Client: The target is putative enoyl-CoA hydratase 1, and the design is a 75-residue minibinder.

Target sequence: MANKIVPKDELVNYIGTKVEPTGWYEVTQERINEFAHCTGDNYFMHVDVEKAKKTDLGGTIAHGLLTLSLTPYLMHNFPVPENMPHGLNYGYDKVRFLAPVRTGKRVRMHGVVQDVHWKDEHNCKFKVGVTVEIEGEEKPALYAEWILYYETVD

Starting design: GNNMTFKEWLSSLSQDKKIKIVTIIRKAMGAENEEDLKEILEEKLKEIPDLSEEKKEIVREHAREAFKDLKEGQQ

Backbone model:
């Protein structure tokens, strides 16, 4: 889904506004296995279905870092400035892993715009408190204060 | 009036006044609790004396909603 393109001088107007999620994303065993192989984190709770079934969780779970790494993909309806060829991850001020995401569950993300800081005419740090929801569960998978770097051109 | 959205109202203001208002909202979201939020809003809204009480209440409501949304996301 597309983000909202806004004039540069109106981006600050979004401070305090909620960023609504759109669709649900299913966290499949195949996606978990891909992340495990890519990162080298092959801990049995993520990749060994038969062994994980025997635990109190009753099956495999996503890496907490996989859930965090999904945030750029789950990013919908964020205000972004016009004439921005690309944005980059700048960092996070806070990350909390709150609940496990069991294989097969769906997630989506909502946020609240926390800050918009233009360093100069072309460079903006955009901070959003984001929550990754798990379908059907009250406790979210994670909360993070995500800092994006927006770079604009003339 | 109340027949404009908050963002539409902000867009109608000078950049300087817009920045003052959104700065209040940003600081309010950093409050530790509702008592702290109330103190921040009262202190900061005094710094904009030419804003009507009606508009100050609209700012308070927006800030309270933003604060609530952030705290719920952390539960």
């Amino acid at each position: 889904m597309a983000n909202k393109i806004v004039p540069k001088d109106e981006l600050v107007n979004y401070i305090g506004t909620k960023v609504e999620p759109t669709g649900w994303y299913e966290v499949t065993q195949e996606r978990i296995n891909e992340f495990a192989h890519c990162t080298g984190d092959n801990y049995f709770m993520h990749v060994d279905v038969e062994k994980a079934k025997k635990t109190d969780l009753g099956g495999t779970i996503a890496h907490g870092l996989l859930t965090l790494s999904l945030t750029p993909y789950l990013m919908h309806n964020f205000p972004v400035p016009e004439n921005m060829p690309h944005g980059l991850n700048y960092g996070y001020d806070k990350v909390r892993f709150l609940a496990p995401v069991r294989t097969g569950k769906r997630v989506r993300m909502h946020g609240v715009v926390q800050d918009v800081h233009w360093k100069d005419e072309h460079n903006c740090k955009f901070k959003v408190g984001v929550t990754v929801e798990i379908e059907g569960e009250e406790k979210p998978a994670l909360y993070a204060e995500w800092i994006l770097y927006y770079e604009t051109v003339d | 009036g109340n027949n404009m959205t908050f963002k539409e109202w902000l867009s109608s203001l000078s950049q300087d006044k817009k920045i003052k208002i959104v700065t209040i909202i940003r600081k309010a979201m950093g409050a530790e609790n509702e008592e702290d939020l109330k103190e921040i809003l009262e202190e900061k809204l005094k710094e904009i004396p030419d804003l009507s009480e009606e508009k100050k209440e609209i700012v308070r409501e927006h800030a309270r909603e933003a604060f609530k949304d952030l705290k719920e996301g952390q539960q």

Where does the binder sit?

Consultant: On a short target helix, the segment after it, and neighboring strands. Binder helices 1 and 2 meet the target from Asp9 to Thr17, with helix 2 also reaching Gln114 and Asp115. Helix 4 crosses target Gly16, Val112 and Tyr143. All structures and binding effects here are computed, not measured.

Client: What does leucine in place of binder Trp9, in helix 1, do?

Consultant: It is predicted to be harmful. Neither side chain has a steady target contact, yet binder Ser11 and Lys18 lose their hydrogen bonds to the target. The tryptophan may support the fold that positions them.

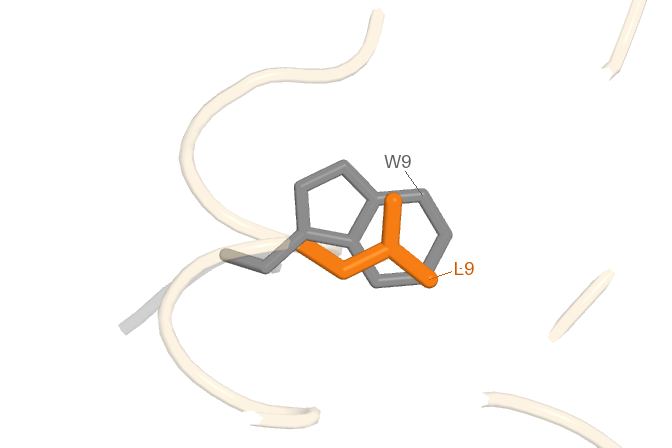
Leucine in place of Trp9, old side chain gray and new orange; target residues, blue in other close-ups, are too distant to draw. These views use one predicted model apiece and draw its polar contacts as dashes; some don't hold up in repeat predictions, and the text doesn't count them.

Client: And isoleucine in place of Met29, in helix 2?

Consultant: That is predicted to be helpful, and the variant becomes the current lead. Methionine rests on target Gly16 and Gln114. Isoleucine keeps Gln114, while binder His62 picks up Gly16. A shorter, stiffer hydrophobic side chain may fit more neatly here.

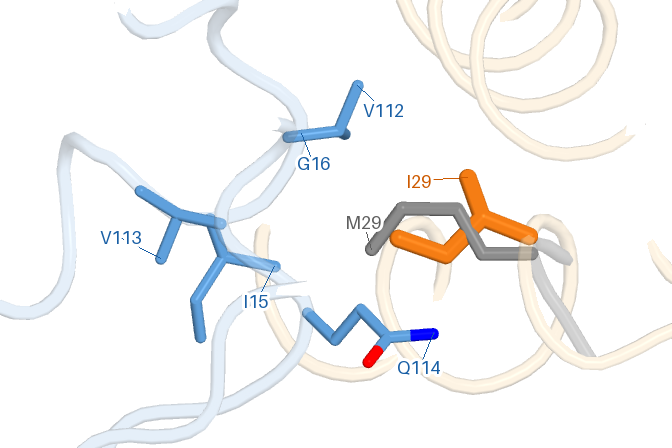
Isoleucine in place of Met29, with target Gly16 and Gln114.

Client: How about asparagine in place of His62, in helix 4?

Consultant: The mutation is predicted to be harmful, so histidine stays. It lies against target Gly16 and Thr17 and hydrogen-bonds to the Ile15 backbone. Asparagine only grazes Gly16, probably lacking the ring's reach and flat surface.

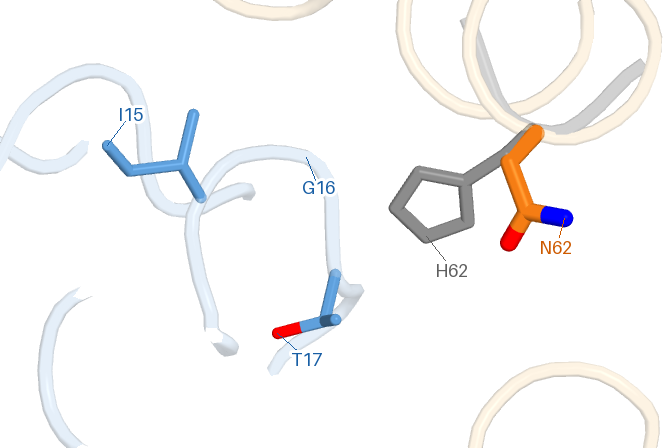
Asparagine in place of His62, with target Ile15, Gly16 and Thr17.

Client: Methionine in place of Leu70, in the same helix?

Consultant: This one is predicted to be very harmful. Leucine nestles among target Val112, Gln114, Gly129 and Tyr143, whereas the variant cannot be placed reliably. Hydrophobicity alone seems insufficient, and leucine's branched shape may matter.

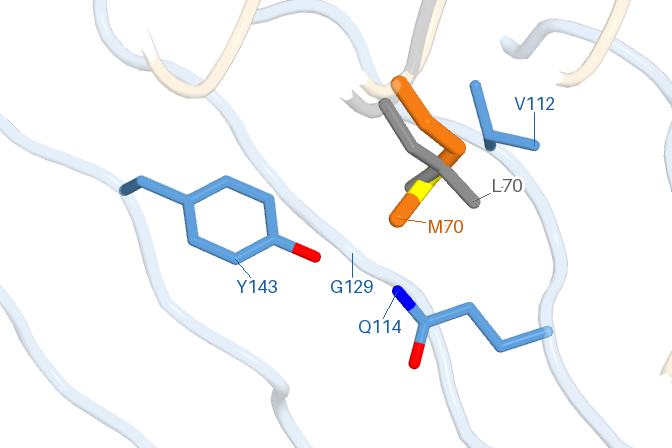
Methionine in place of Leu70, with target Val112, Gln114, Gly129 and Tyr143.

Client: What about aspartate in place of Leu10, in helix 1?

Consultant: It is predicted to be severely harmful. Leucine leans on target Asn13, and with aspartate no trustworthy complex emerges. Burying a charge could disturb either the interface or the binder's fold.

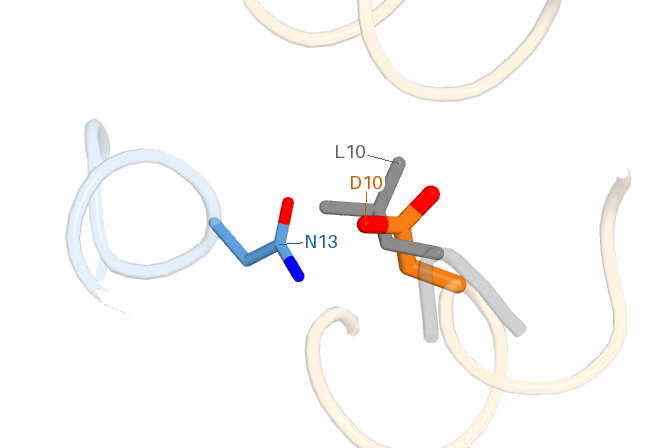
Aspartate in place of Leu10, with target Asn13.

Client: Valine in place of Gly73, near the end of helix 4?

Consultant: Valine there is predicted to be very harmful. Glycine just brushes target Leu98, Thr131, Pro140 and Tyr143. Valine presses against Thr131 and Tyr143, and binder Asp69 gains target Val112. Those added contacts don't explain the setback, though crowding or backbone strain might.

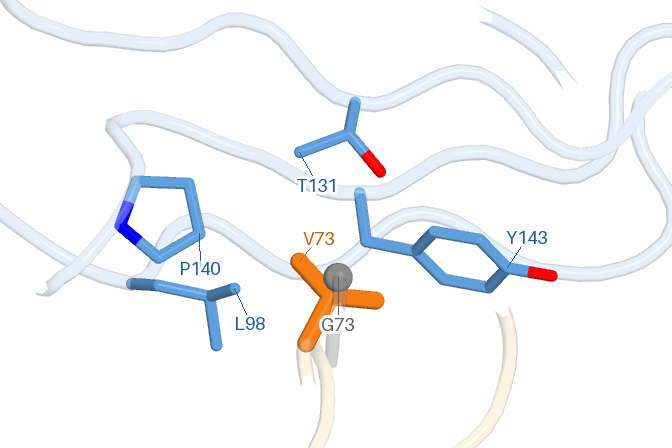
Valine in place of Gly73, with target Leu98, Thr131, Pro140 and Tyr143.

Client: Suppose helix 2 has alanine in place of both Val22 and Ile29?

Consultant: Together they are predicted to be very harmful, and the current lead stands. Val22 covers target Val12 and Ile15, and Ile29 meets target Gln114. Trimming both leaves the binding position uncertain, perhaps through lost hydrophobic packing, but this variant cannot apportion the blame.

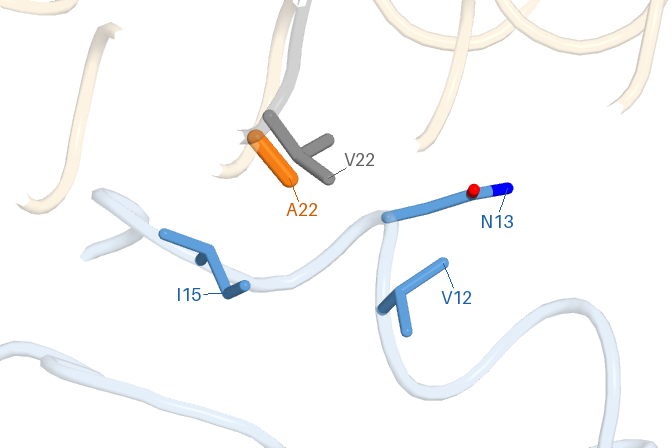
Alanine in place of Val22, overlaid on the earlier design's pose, with target Val12, Asn13 and Ile15.

Client: And alanine in place of Val22 alone?

Consultant: Alone, it is predicted to be helpful and joins the current lead. Alanine keeps target Val12 but gives up Ile15. Binder Ser11 switches its hydrogen bond from target Asn13 to Glu10, binder Lys7 bonds to Thr17, and binder Gln15 meets Asp9, although binder Lys18 and His62 lose contacts. The smaller residue may let the helices resettle. The paired variant's trouble thus probably comes from Ala29 or the combination.

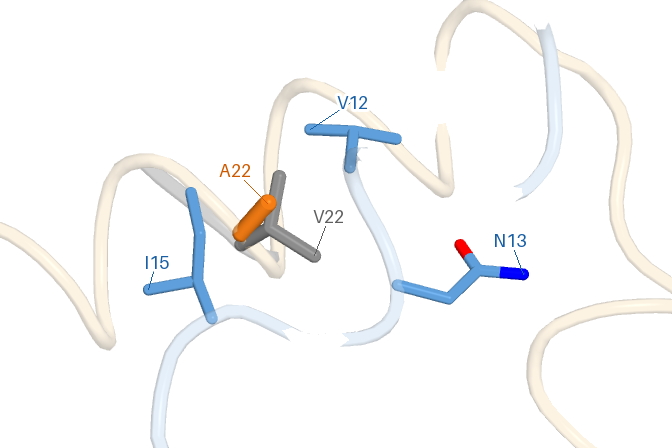
Alanine in place of Val22, with target Val12, Asn13 and Ile15.

Client: What of leucine in place of Ile25 with phenylalanine in place of Arg26, both in helix 2?

Consultant: The pair is predicted to be strongly harmful. Both original residues touch target Ile15, and arginine forms a salt bridge with target Asp115. The variant finds no dependable seat on the target. Phenylalanine cannot supply that bridge, a plausible cause, but neither mutation is isolated.

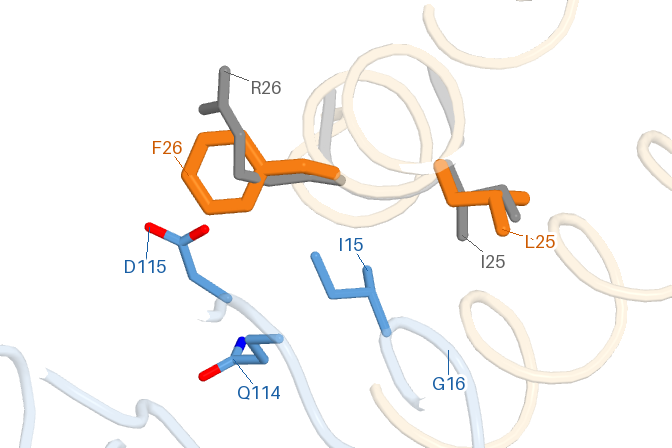
Leucine and phenylalanine in place of Ile25 and Arg26, overlaid on the earlier design's pose, with target Ile15 and Asp115.

Client: Tyrosine in place of the binder's Lys18, also in helix 2?

Consultant: That is predicted to be very harmful too. In the current lead, lysine makes a salt bridge with target Glu10. With tyrosine the arrangement becomes doubtful, perhaps because a bulky neutral ring suits this acidic patch poorly.

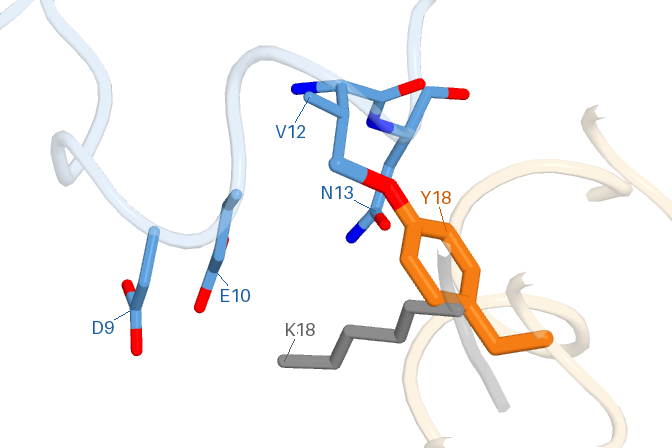
Tyrosine in place of binder Lys18, with target Asp9, Glu10, Val12 and Asn13.

Client: How does valine in place of Ile25 fare?

Consultant: It is predicted to be harmless, but brings no gain, so isoleucine stays. Both touch target Ile15, suggesting that a smaller branched side chain suffices. Elsewhere, binder His62 regains target Thr17, while binder Lys7, Ser11 and Ala22 lose contacts.

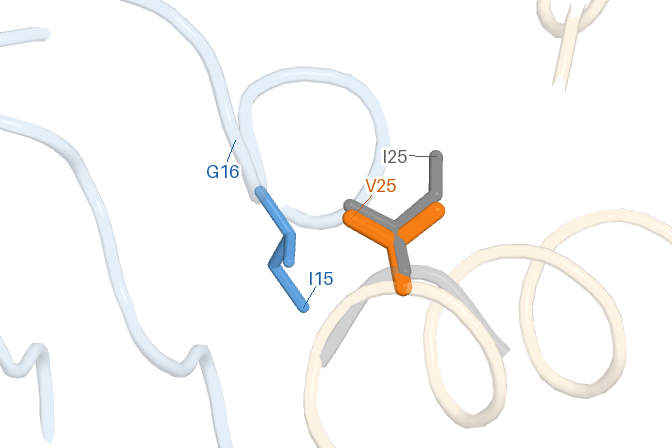
Valine in place of Ile25, with target Ile15 and Gly16.

Client: Lysine in place of Ser11, in helix 1?

Consultant: This mutation is predicted to be very harmful. Serine's hydrogen bond with target Glu10 gives way to a salt bridge, but binder Lys7 loses its Asn13 contact and Thr17 hydrogen bond, and binder Gln15 leaves Asp9. Accommodating the longer side chain may cost more than the charge pair returns.

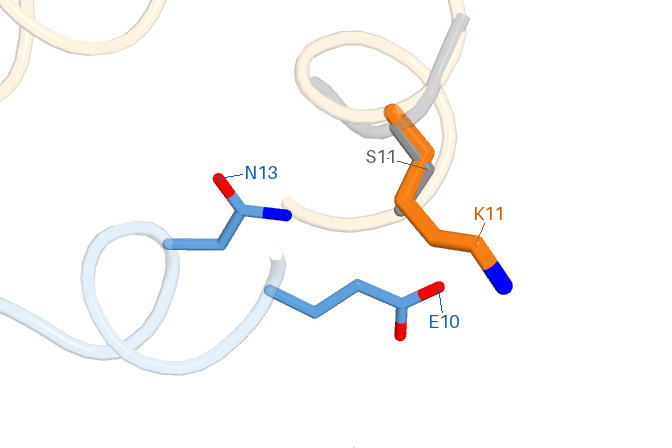
Lysine in place of Ser11, with target Glu10 and Asn13.

Client: What about leucine in place of both Lys7, in helix 1, and Ile29?

Consultant: The combination is predicted to be harmless, about level with the current lead, and is not kept. Leu7 retains target Asn13 and Tyr14 but drops Thr17, which binder His62 picks up. Leu29 only skims target Gln114 and its surroundings, where isoleucine makes firmer contact.

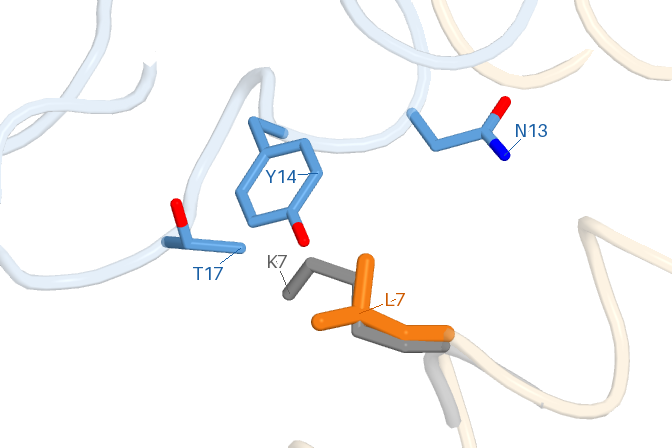
Leucine in place of Lys7, with target Asn13, Tyr14 and Thr17.

Client: What happens with glutamate in place of Leu70?

Consultant: Glutamate is predicted to be severely harmful. Leucine sits against target Val112, Gln114 and Tyr143, while the variant has no reliable placement. A carboxylate probably pays heavily for shedding water in this partly nonpolar spot, and nearby target Glu145 may repel it.

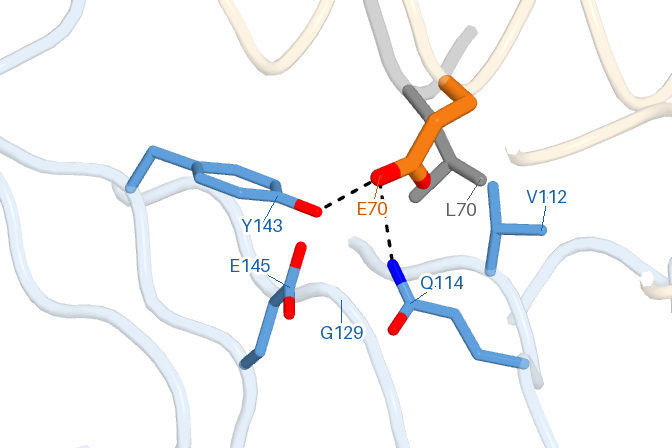
Glutamate in place of Leu70, with target Val112, Gln114, Tyr143 and Glu145.

Client: And leucine in place of Lys7 by itself?

Consultant: It is predicted to be helpful and enters the current lead. Again leucine lies against target Asn13 and Tyr14, while binder His62 takes up Thr17. Nonpolar packing beside the tyrosine ring may outweigh lysine's hydrogen bond to Thr17. Leu29 apparently cancels that gain in the paired variant.

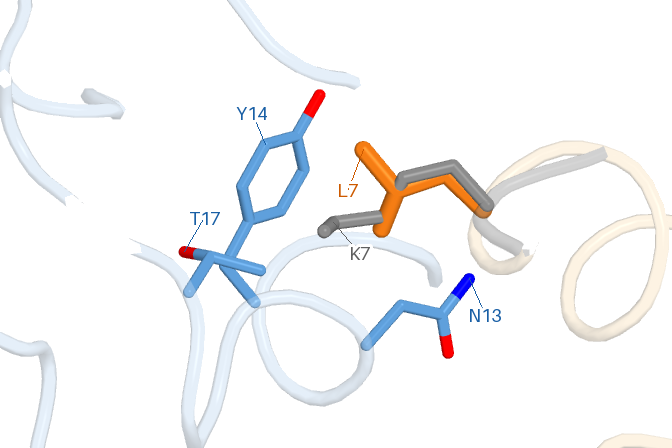
Leucine in place of Lys7, with target Asn13, Tyr14 and Thr17.

Client: How about tyrosine in place of Phe6, in helix 1, with threonine in place of Asp69, in helix 4?

Consultant: Together they are predicted to be helpful, and both pass into the current lead. Phenylalanine only grazes target Asn13, and tyrosine remains just as peripheral, near Asn13 and Ile15. Aspartate hardly reaches target Lys18 and Val112, whereas threonine settles against Val112. Its methyl group may suit the valine better than a charge does, but neither mutation can be credited separately.

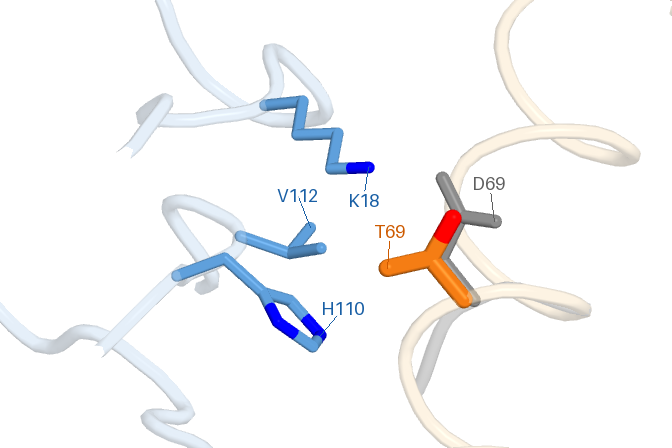
Threonine in place of Asp69, with target Lys18, His110 and Val112.

Client: And asparagine in place of Leu70?

Consultant: That is predicted to be very harmful, so leucine stays. Its packing against target Val112, Gln114, Gly129 and Tyr143 is traded for hydrogen bonds to Gln114 and Tyr143. Binder Lys18 and Gly73 also gain polar contacts, while binder Gln74 loses its bond to target Lys94. The new bonds, which compete with water, probably cannot repay the loss of leucine's close fit.

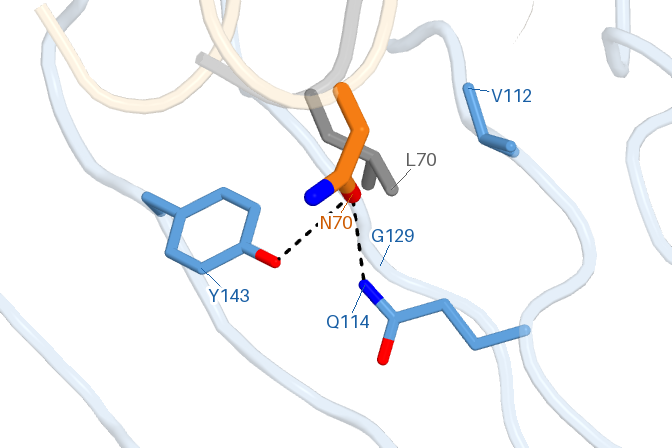
Asparagine in place of Leu70, with target Val112, Gln114, Gly129 and Tyr143.

Client: Which design comes out best overall?

Consultant: The one carrying Tyr6, Leu7, Ala22, Ile29 and Thr69. It is predicted to be far better than the start, with a confidently modelled interface.

Final design: GNNMTYLEWLSSLSQDKKIKIATIIRKAIGAENEEDLKEILEEKLKEIPDLSEEKKEIVREHAREAFKTLKEGQQ

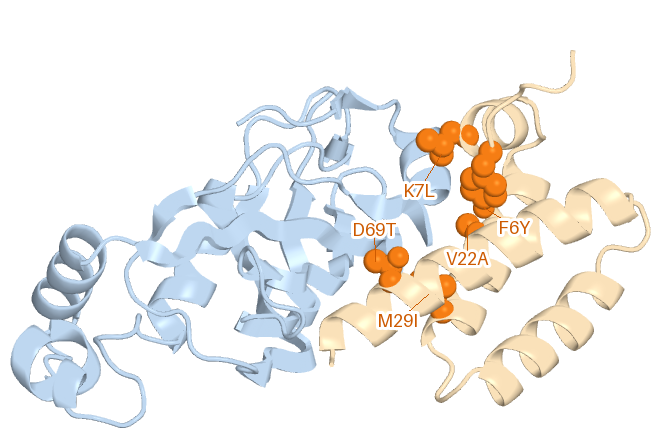
The final complex, target pale blue and binder pale orange, with side chains that differ from the start as orange spheres.

Client: So what does this target want from a binder?

Consultant: The predictions favor closely fitted nonpolar side chains, supported by particular polar contacts. On binder helix 4, that means Leu70 among target Val112, Gln114, Gly129 and Tyr143, His62 along target Ile15 to Thr17, and glycine at 73. Thr69 is favored in company with Tyr6.

On helix 1, they favor Leu7 and Leu10 around target Asn13, a small polar Ser11 near target Glu10, and Trp9, perhaps for the fold. On helix 2, they favor lysine at 18 near the acidic patch, alanine at 22 against target Val12, and isoleucine or valine at 25 against target Ile15. Isoleucine fares best at 29, despite lacking a firm target contact in the final complex. Arg26 looks worth keeping for its salt bridge to target Asp115, though it is never changed alone.

They disfavor flexible, polar or charged replacements for Leu70, an acid at 10, and longer or bulkier residues at 11, 18 and 73. An extra hydrogen bond or salt bridge is not expected to help if it costs good packing.